# Reshaping an antibody against a HicA family toxin

Let's begin with the surface our antibody covers: a helix bearing lysines and an arginine, a neighbouring hydrophobic patch, and the edge of a strand. It belongs to a type II toxin-antitoxin system HicA family toxin from a Patescibacteria bacterium. Every structure and binding effect here is computed, not measured.

Here is the target: MPMLKAKDIIRVLKVFGFFEVRTKGSHIFFKHSDGRVTLVPRQGGEDIGRGLLRQILREIKITSEEFSKLL

And here is the starting antibody Fv: VH: EVQLVQSGAEVKKPGESLKISCKGSGYNFLLYPMGWVRQMPGKGLEWMGVIFMVDSKARYSPSFQGQVTISADKSISTAYLQWSSLKASDTAMYYCARVDVDDESTPSHNYLDVWGKGTTVTVSS VL: QSVLTQPPSASGTPGQRVTISCSGSSSNIGVSGVYWYQQLPGTAPKLFIYRNNERPSGVPDRFSGSKSGTSASLAISGLRSEDEADYYCAAQDQSSGTTVFGTGTKVTVL

Predicted structure:
């Protein structure tokens, strides 16, 4: 299985209407107009582990199936 | 090849409603939001807003919030721009444009990579 | 509401270099990439520069972009009659997640 990169998650977030609000240290803070928020590693080529991916998907209320359809 | 086909020119009177369309083809409609841009006669480009296909939610420029409705029908790959009551000042060219949610840059950017040919709307009594 | 400021016009003779400035703020150009669109008379805009200085396939390499601080510039070297058009810069506003266009510059080839 190929490793997911931070840029893959950033693309999905932006397709769902999240926008970058600010950078906080090594992470980018993303916000949706409905109040959902999440943090993603700043470097787009950084590998994303399954634990972090699960946390992000939970925060943005997207299933793994919905996420994979957008890759 | 990516194409955006907009509905034909409209001539309307003040107070009438209108819904114009933009049909996308040659790409996965779900993966690319659709933007709308106004250009009044002899004037510059104005960003009106964008619709995100995955949840059908629109985001508007403050200047256009409450003035228009942006919507989409994913089953036919079509985005819409709609007025409930047209004004003479709505006379303009209206473009749809596909949004690339670019993930290759730092910071990340969204830009309008493919444009429709535009729909002329004329509102006069 | 913020807009990006451009000179209303610029001109040159064939072969000259023309530059177009685009002035923004810390909430848009200062933190976001800049795009440039060419609009030939009677046609839809076309993306000419993205990510500050990159060109899509089919855009001549005599078009170049740059960004410094809260400002950006489009340069057209070796100016040709077919370059006569309106040019618009654009950027994302990070505070609202919306797009802001420049006021536009009409380039005339003398």
């Amino acid at each position: 299985m190929p490793m997911l990169k931070a840029k893959d998650i950033i693309r999905v977030l932006k397709v769902f209407g999240f926008f970058e609000v600010r950078t906080k240290g090594s992470h980018i803070f993303f916000k949706h107009s409905d109040g959902r928020v999440t943090l993603v590693p700043r470097q787009g080529g950084e590998d994303i582990g399954r634990g972090l991916l699960r946390q992000i998907l939970r925060e943005i209320k997207i299933t793994s199936e919905e996420f994979s359809k957008l890759l | 090849e990516v194409q955006l086909v907009q509905s034909g020119a409209e001539v309307k009177k003040p107070g009438e409603s209108l819904k114009i369309s933009c049909k996308g083809s040659g790409y996965n409609f779900l993966l690319y939001p659709m933007g709308w841009v106004r250009q009044m006669p002899g004037k510059g480009l104005e960003w009106m807003g964008v619709i995100f296909m995955v949840d059908s939610k629109a985001r508007y420029s403050p200047s256009f919030q409450g003035q228009v409705t942006i919507s989409a029908d994913k089953s036919i790959s079509t985005a819409y721009l709609q007025w409930s009551s047209l004004k003479a000042s709505d006379t303009a060219m209206y473009y749809c444009a596909r949004v690339d949610v670019d993930d290759e840059s730092t910071p990340s950017h969204n830009y309008l990579d493919v444009w429709g040919k535009g729909t002329t709307v004329t509102v006069s009594s | 509401q913020s807009v990006l400021t451009q000179p209303p016009s610029a001109s040159g003779t064939p072969g000259q270099r023309v530059t177009i400035s685009c002035s923004g703020s810390s909430s848009n150009i200062g933190v976001s990439g800049v795009y440039w669109y060419q609009q030939l008379p009677g046609t839809a805009p076309k993306l000419f520069i993205y990510r500050n200085n990159e060109r899509p396939s089919g855009v001549p390499d005599r078009f170049s972009g740059s960004k410094s601080g809260t400002s950006a510039s489009l340069a057209i070297s070796g100016l040709r009659s077919e370059d006569e058009a309106d040019y618009y810069c654009a950027a994302q506003d990070q505070s609202s997640g919306t797009t802001v266009f420049g006021t536009g510059t009409k380039v005339t080839v003398l």

H: and L: mark the antibody's heavy and light chains, each numbered sequentially; target residues have no prefix. Initially, CDR-H3 meets K7, R11 and K14, while CDR-H2 covers V15, F16, G17 and L70. Each design is built on, and compared with, the best so far, which we call the reference.

## Design 1: H:R59L + H:P107L + H:N110M

For binding to the target, H:R59L + H:P107L + H:N110M is predicted to be harmful. Leucine gives up H:R59's hydrogen bond to the G17 backbone and its packing against F19. Methionine loses H:N110's hydrogen bond to K14, and H:H109 lets go of that lysine too. With H:L107 only grazing the target, little seems to compensate. We keep the reference.

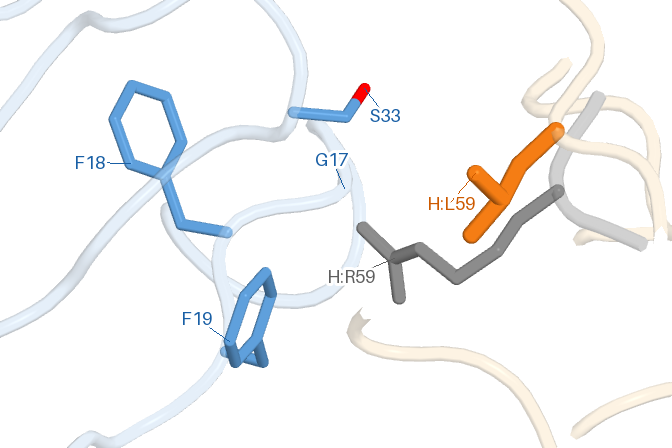
H:R59L is shown near G17, F19 and S33, with the old side chain gray, the new one orange and target residues blue. Here and below, any dashes link polar atoms that lie close in one sampled model; a bond that most other predictions lack is treated as absent in the text.

## Design 2: H:V101Y + H:P107Y + H:S108T

The H:V101Y + H:P107Y + H:S108T variant may well bind less tightly than the reference, the prediction says. H:Y101 hydrogen-bonds to the K14 backbone but loses valine's packing against R11, and H:D103 loses its R11 salt bridge. Position H:108 trades K14 for E20, while H:Y107 finds no lasting partner. A looser hold on the helix may be the cost, and we drop these changes.

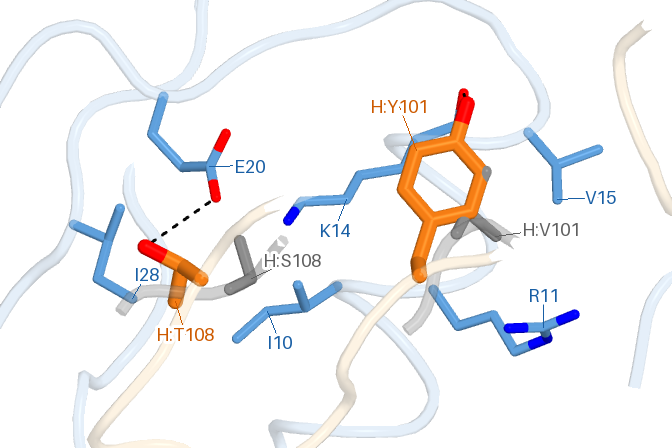
H:S108T and H:V101Y appear with R11, K14, V15 and E20.

## Design 3: H:D103P + L:Q94R

Introduced into the binder, H:D103P + L:Q94R gives a predicted affinity that is improved. Both H:D103 and H:D100 lose salt bridges to R11, yet proline still rests against K7 and R11 and adds I10. L:R94 only brushes the stretch from F19 to T23, where glutamine leaned on V21. A nonpolar ring may suit this helix face, though we cannot separate the changes. Both enter the reference.

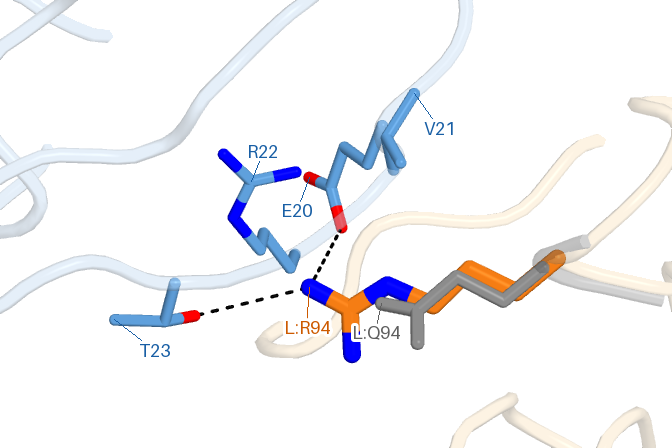
L:Q94R is drawn beside E20, V21, R22 and T23.

## Design 4: H:F52Y + H:P107Y + H:S108Y

What is modeled here is H:F52Y + H:P107Y + H:S108Y, and it appears to impair binding. H:Y52 keeps G17 and adds F16, and H:Y107 stays peripheral. But H:Y108 lies against F19, abandoning serine's hydrogen bonds to K14 and E20, and H:N110 also releases K14. Tyrosine may be too large for this polar cluster. The reference stands.

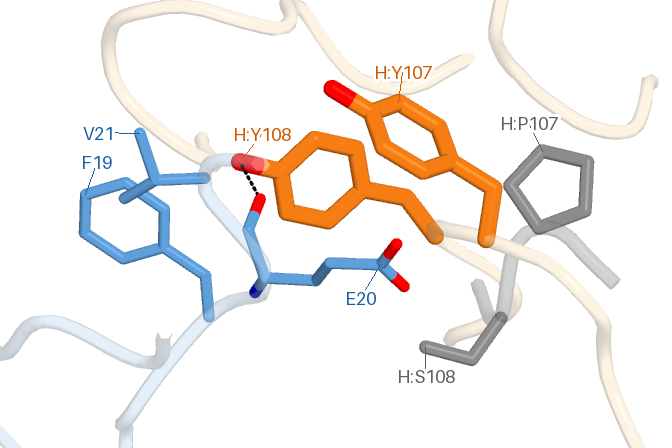
H:S108Y and H:P107Y appear near F19, E20 and V21, with the old binder laid onto the new pose.

## Design 5: H:L31I + H:S108Y + L:R94K

If we apply H:L31I + H:S108Y + L:R94K, binding is expected to go down sharply. In the reference, H:L31 touches L70 and H:S108 holds K14 and E20. The variant cannot be placed reliably, so we have no new contacts to read. Tyrosine at H:108 is again a suspect, but only a suspect. We keep none of these changes.

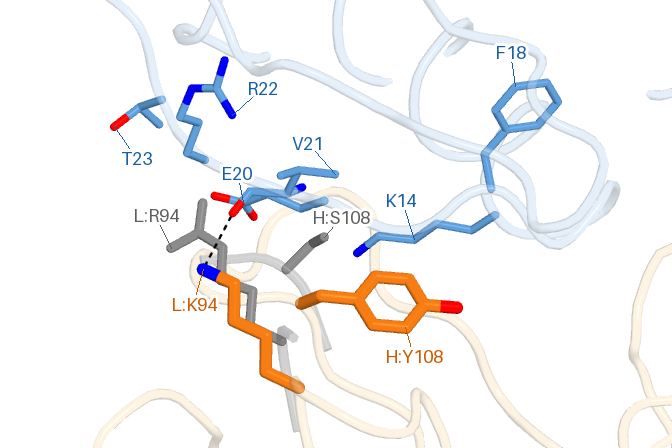
H:S108Y and L:R94K are shown with K14, E20, V21 and R22.

## Design 6: H:F52I + H:D55N

For predicted binding, H:F52I + H:D55N is very harmful. Position H:52 moves from G17 to F16, and H:N55 reaches E66, where aspartate had only faint contacts nearby. CDR-H3 gains backbone hydrogen bonds to K14, but H:V54 leaves V15 and H:R59 leaves G17 and F19. This suggests that CDR-H2 settles into a poorer position, and we stay with the reference.

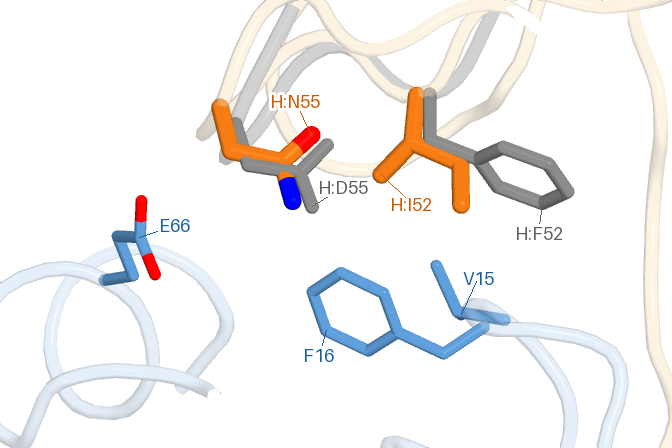
H:F52I and H:D55N appear with V15, F16 and E66, the old binder overlaid on the new pose.

## Design 7: H:V54Y + L:S96A

As modeled, the H:V54Y + L:S96A variant may well bind far less tightly than the reference. Tyrosine keeps F16 and L70 and reaches E66, but loses V15, as does H:V101. H:H109 loses its K14 hydrogen bond, and L:A96 gives up a glancing touch on F19. Bulk at H:54 plausibly lifts the binder off V15. Neither change is kept.

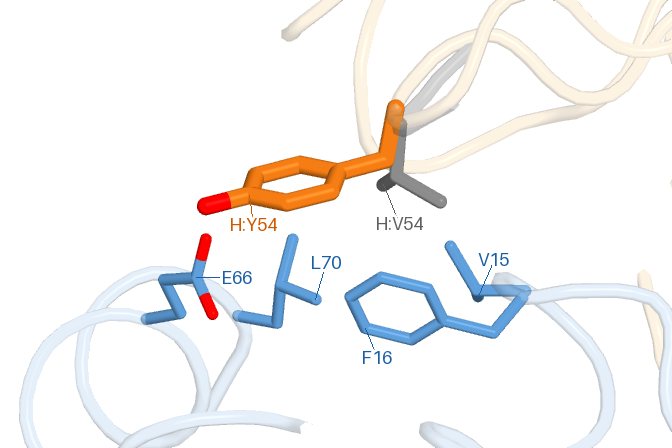
H:V54Y is drawn among V15, F16, E66 and L70.

## Design 8: H:V54P

Introduced on its own, H:V54P improves the computed affinity. Proline covers V15, F16 and L70 just as valine does, and nearby H:F52 now also packs against F16. The compact ring restricts the backbone, so it may hold the loop in a shape that fits this patch. This becomes our reference.

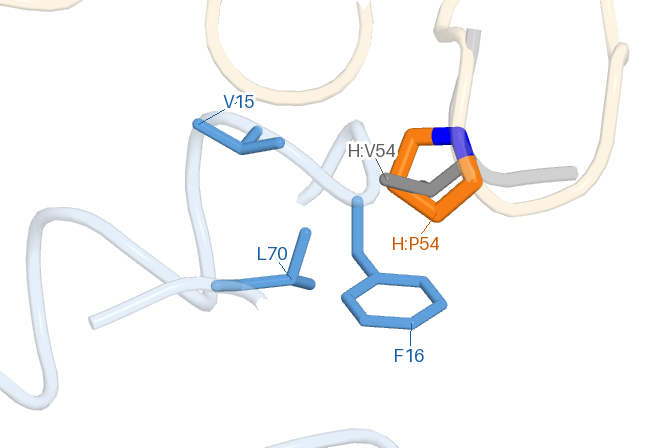
H:V54P is shown against V15, F16 and L70.

## Design 9: H:F52L

Here we model H:F52L, and it appears to impair binding severely. Phenylalanine lies against F16 and G17; with leucine, no trustworthy arrangement of the complex emerges. Glycine leaves its backbone exposed, and a flat ring probably covers that better than a branched side chain can. Phenylalanine stays.

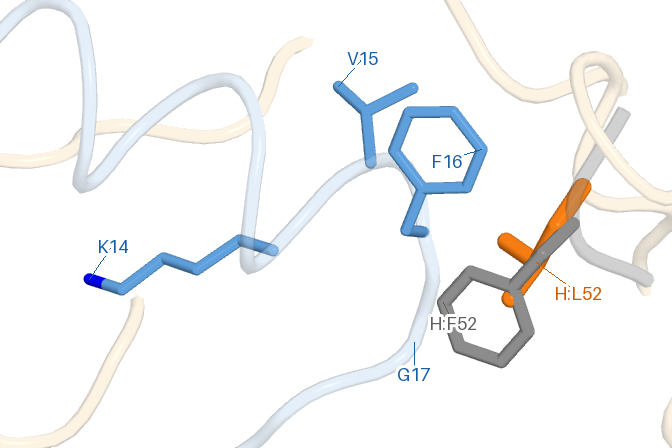
H:F52L appears beside K14, V15, F16 and G17.

## Design 10: H:R59V

If H:R59V is applied, predicted binding stays about flat. Valine loses arginine's contacts with G17 and F19 and merely skims S33. Meanwhile, H:D55 gains a salt bridge with R36 and H:S108 a hydrogen bond to K14, which may offset the loss. The reference keeps its arginine.

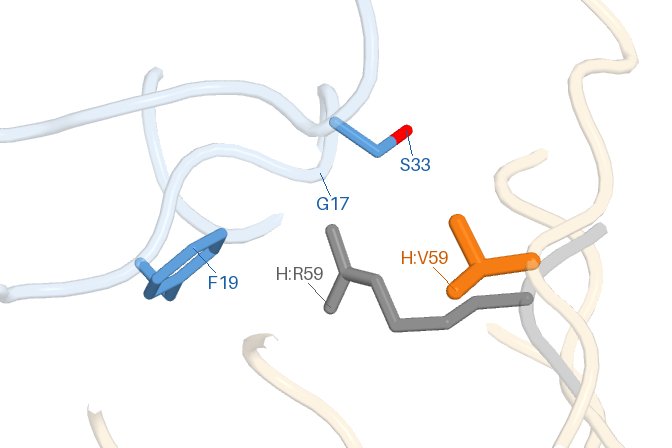
H:R59V is drawn with G17, F19 and S33.

## Design 11: H:P54V + H:D55M + H:T106E

For binding, H:P54V + H:D55M + H:T106E is computed to be harmful. Methionine makes firmer contact with F16, and H:106 exchanges packing on I28 for a salt bridge with R42. Valine at H:54, however, loses V15. Undoing the helpful proline likely contributes, although this combination doesn't isolate it. The reference is unchanged.

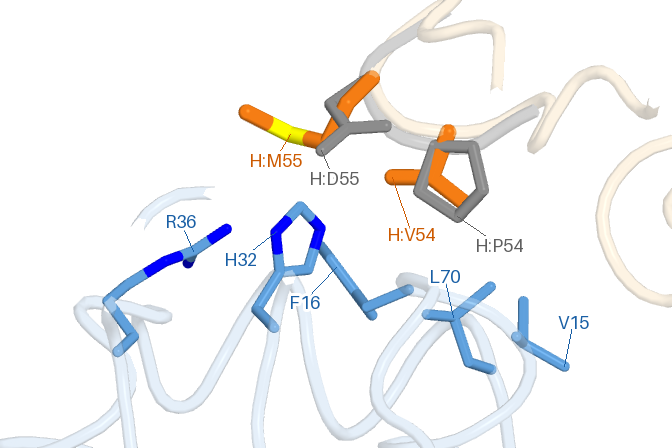
H:P54V and H:D55M appear with V15, F16, H32, R36 and L70.

## Design 12: H:V101P + H:T106E + H:H109T

By prediction, the H:V101P + H:T106E + H:H109T variant may well bind about as tightly as the reference. H:P101 retains packing on R11 and K14, but loses V15 and the backbone hydrogen bond to K14. H:E106 leaves I28, H:T109 remains marginal, and H:N110 releases K14. H:L31 gains a backbone hydrogen bond to R11, but the contacts don't fully explain the tie. We retain the reference.

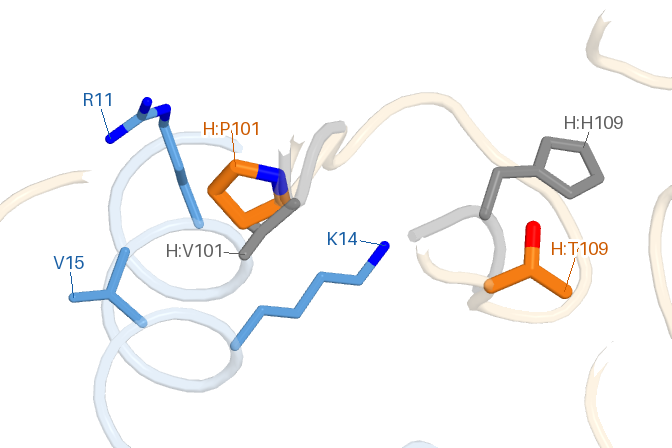
H:V101P and H:H109T are shown near R11, K14 and V15.

## Design 13: H:L31D + H:S108P + H:H109D

Introduced together, H:L31D + H:S108P + H:H109D give a modeled affinity that is badly compromised. Without a dependable pose, we can reason only from the old contacts. Aspartate puts charge where H:L31 meets hydrophobic L70, and proline could disturb H:S108's backbone hydrogen bond to E20. We set all three aside.

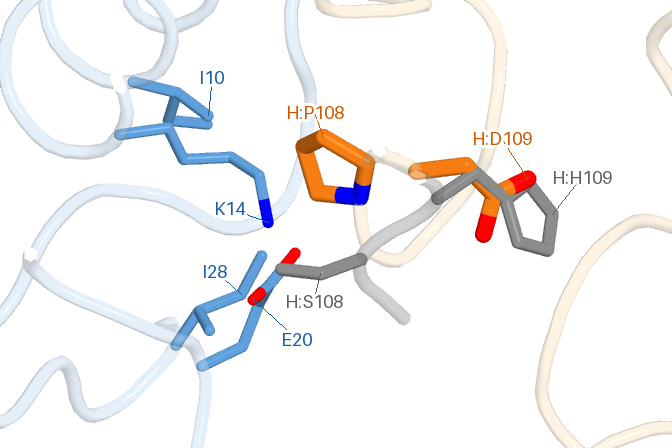
H:S108P and H:H109D are drawn with I10, K14, E20 and I28.

## Design 14: H:R59F

The change modeled in this case is H:R59F, and it appears to weaken binding. Phenylalanine rests on S33 instead of engaging G17 and F19. Remember that valine loses those same contacts at little apparent cost. The difference may be the ring's bulk, or the absence of compensating contacts elsewhere. Arginine remains.

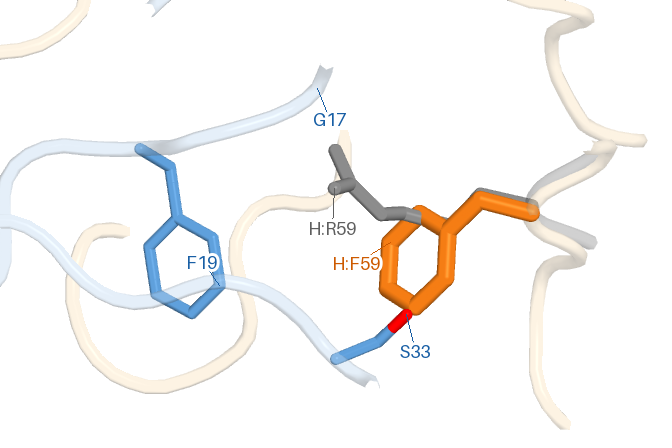
H:R59F appears alongside G17, F19 and S33.

## Design 15: H:D55R + H:H109S + L:S96N

If we apply H:D55R + H:H109S + L:S96N, binding is predicted to go up. Where aspartate hardly reached the target, H:R55 lies along F16, hydrogen-bonds to the K61 backbone and forms a salt bridge with E66, despite the like charge of nearby R36. H:S109, through its backbone, and H:S108 gain hydrogen bonds to K14, and H:F52 adds V15. L:N96 still only grazes F19. Arginine's reach is an attractive explanation, but the credit belongs to the set, and we keep all three.

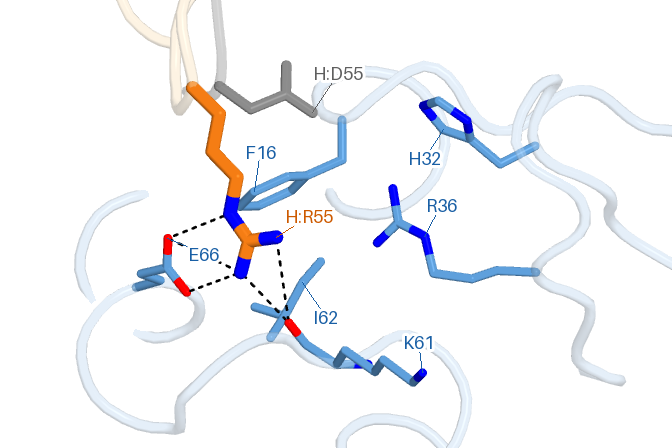
H:D55R is shown with F16, R36, K61 and E66.

## What this target wants from a binder

Our best design carries H:P54 and H:R55 in CDR-H2, H:P103 and H:S109 in CDR-H3, and L:R94 and L:N96 in CDR-L3. It is predicted to bind far better than the start, with a confidently modeled interface.

Its sequence is: VH: EVQLVQSGAEVKKPGESLKISCKGSGYNFLLYPMGWVRQMPGKGLEWMGVIFMPRSKARYSPSFQGQVTISADKSISTAYLQWSSLKASDTAMYYCARVDVDPESTPSSNYLDVWGKGTTVTVSS VL: QSVLTQPPSASGTPGQRVTISCSGSSSNIGVSGVYWYQQLPGTAPKLFIYRNNERPSGVPDRFSGSKSGTSASLAISGLRSEDEADYYCAAQDRSNGTTVFGTGTKVTVL

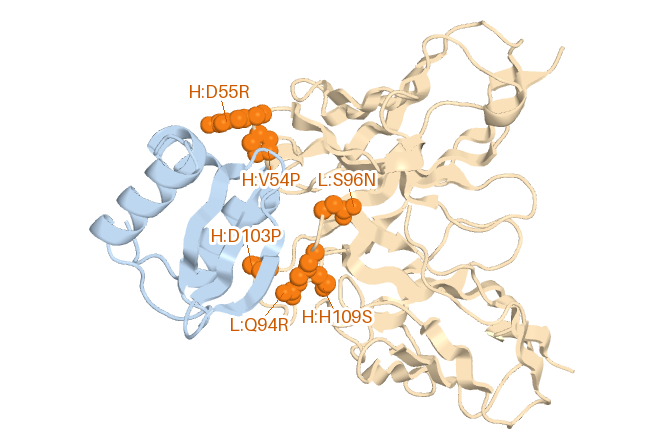
The whole final complex shows the target in pale blue and the binder in pale orange, with side chains that differ from the start as orange spheres.

So what do the predictions favor? Over V15, F16, G17 and L70, they favor a close hydrophobic fit: phenylalanine at H:52 and proline at H:54, both supported by single changes, with leucine retained at H:31. At the rim, the favored design has a long, positive arginine at H:55 reaching E66. H:59 accepts arginine or valine better than phenylalanine.

Along the basic helix, the evidence comes from combined changes. It favors compact nonpolar residues at H:101 and H:103, with H:E104 paired to K7, and small polar residues at H:108 to H:110 hydrogen-bonding to K14. On the strand, L:R94 ends up in a salt bridge with E20.

The predictions argue against a branched aliphatic residue at H:52 and, more tentatively, against tyrosine at H:54, charge at H:31, and replacing the serine at H:108.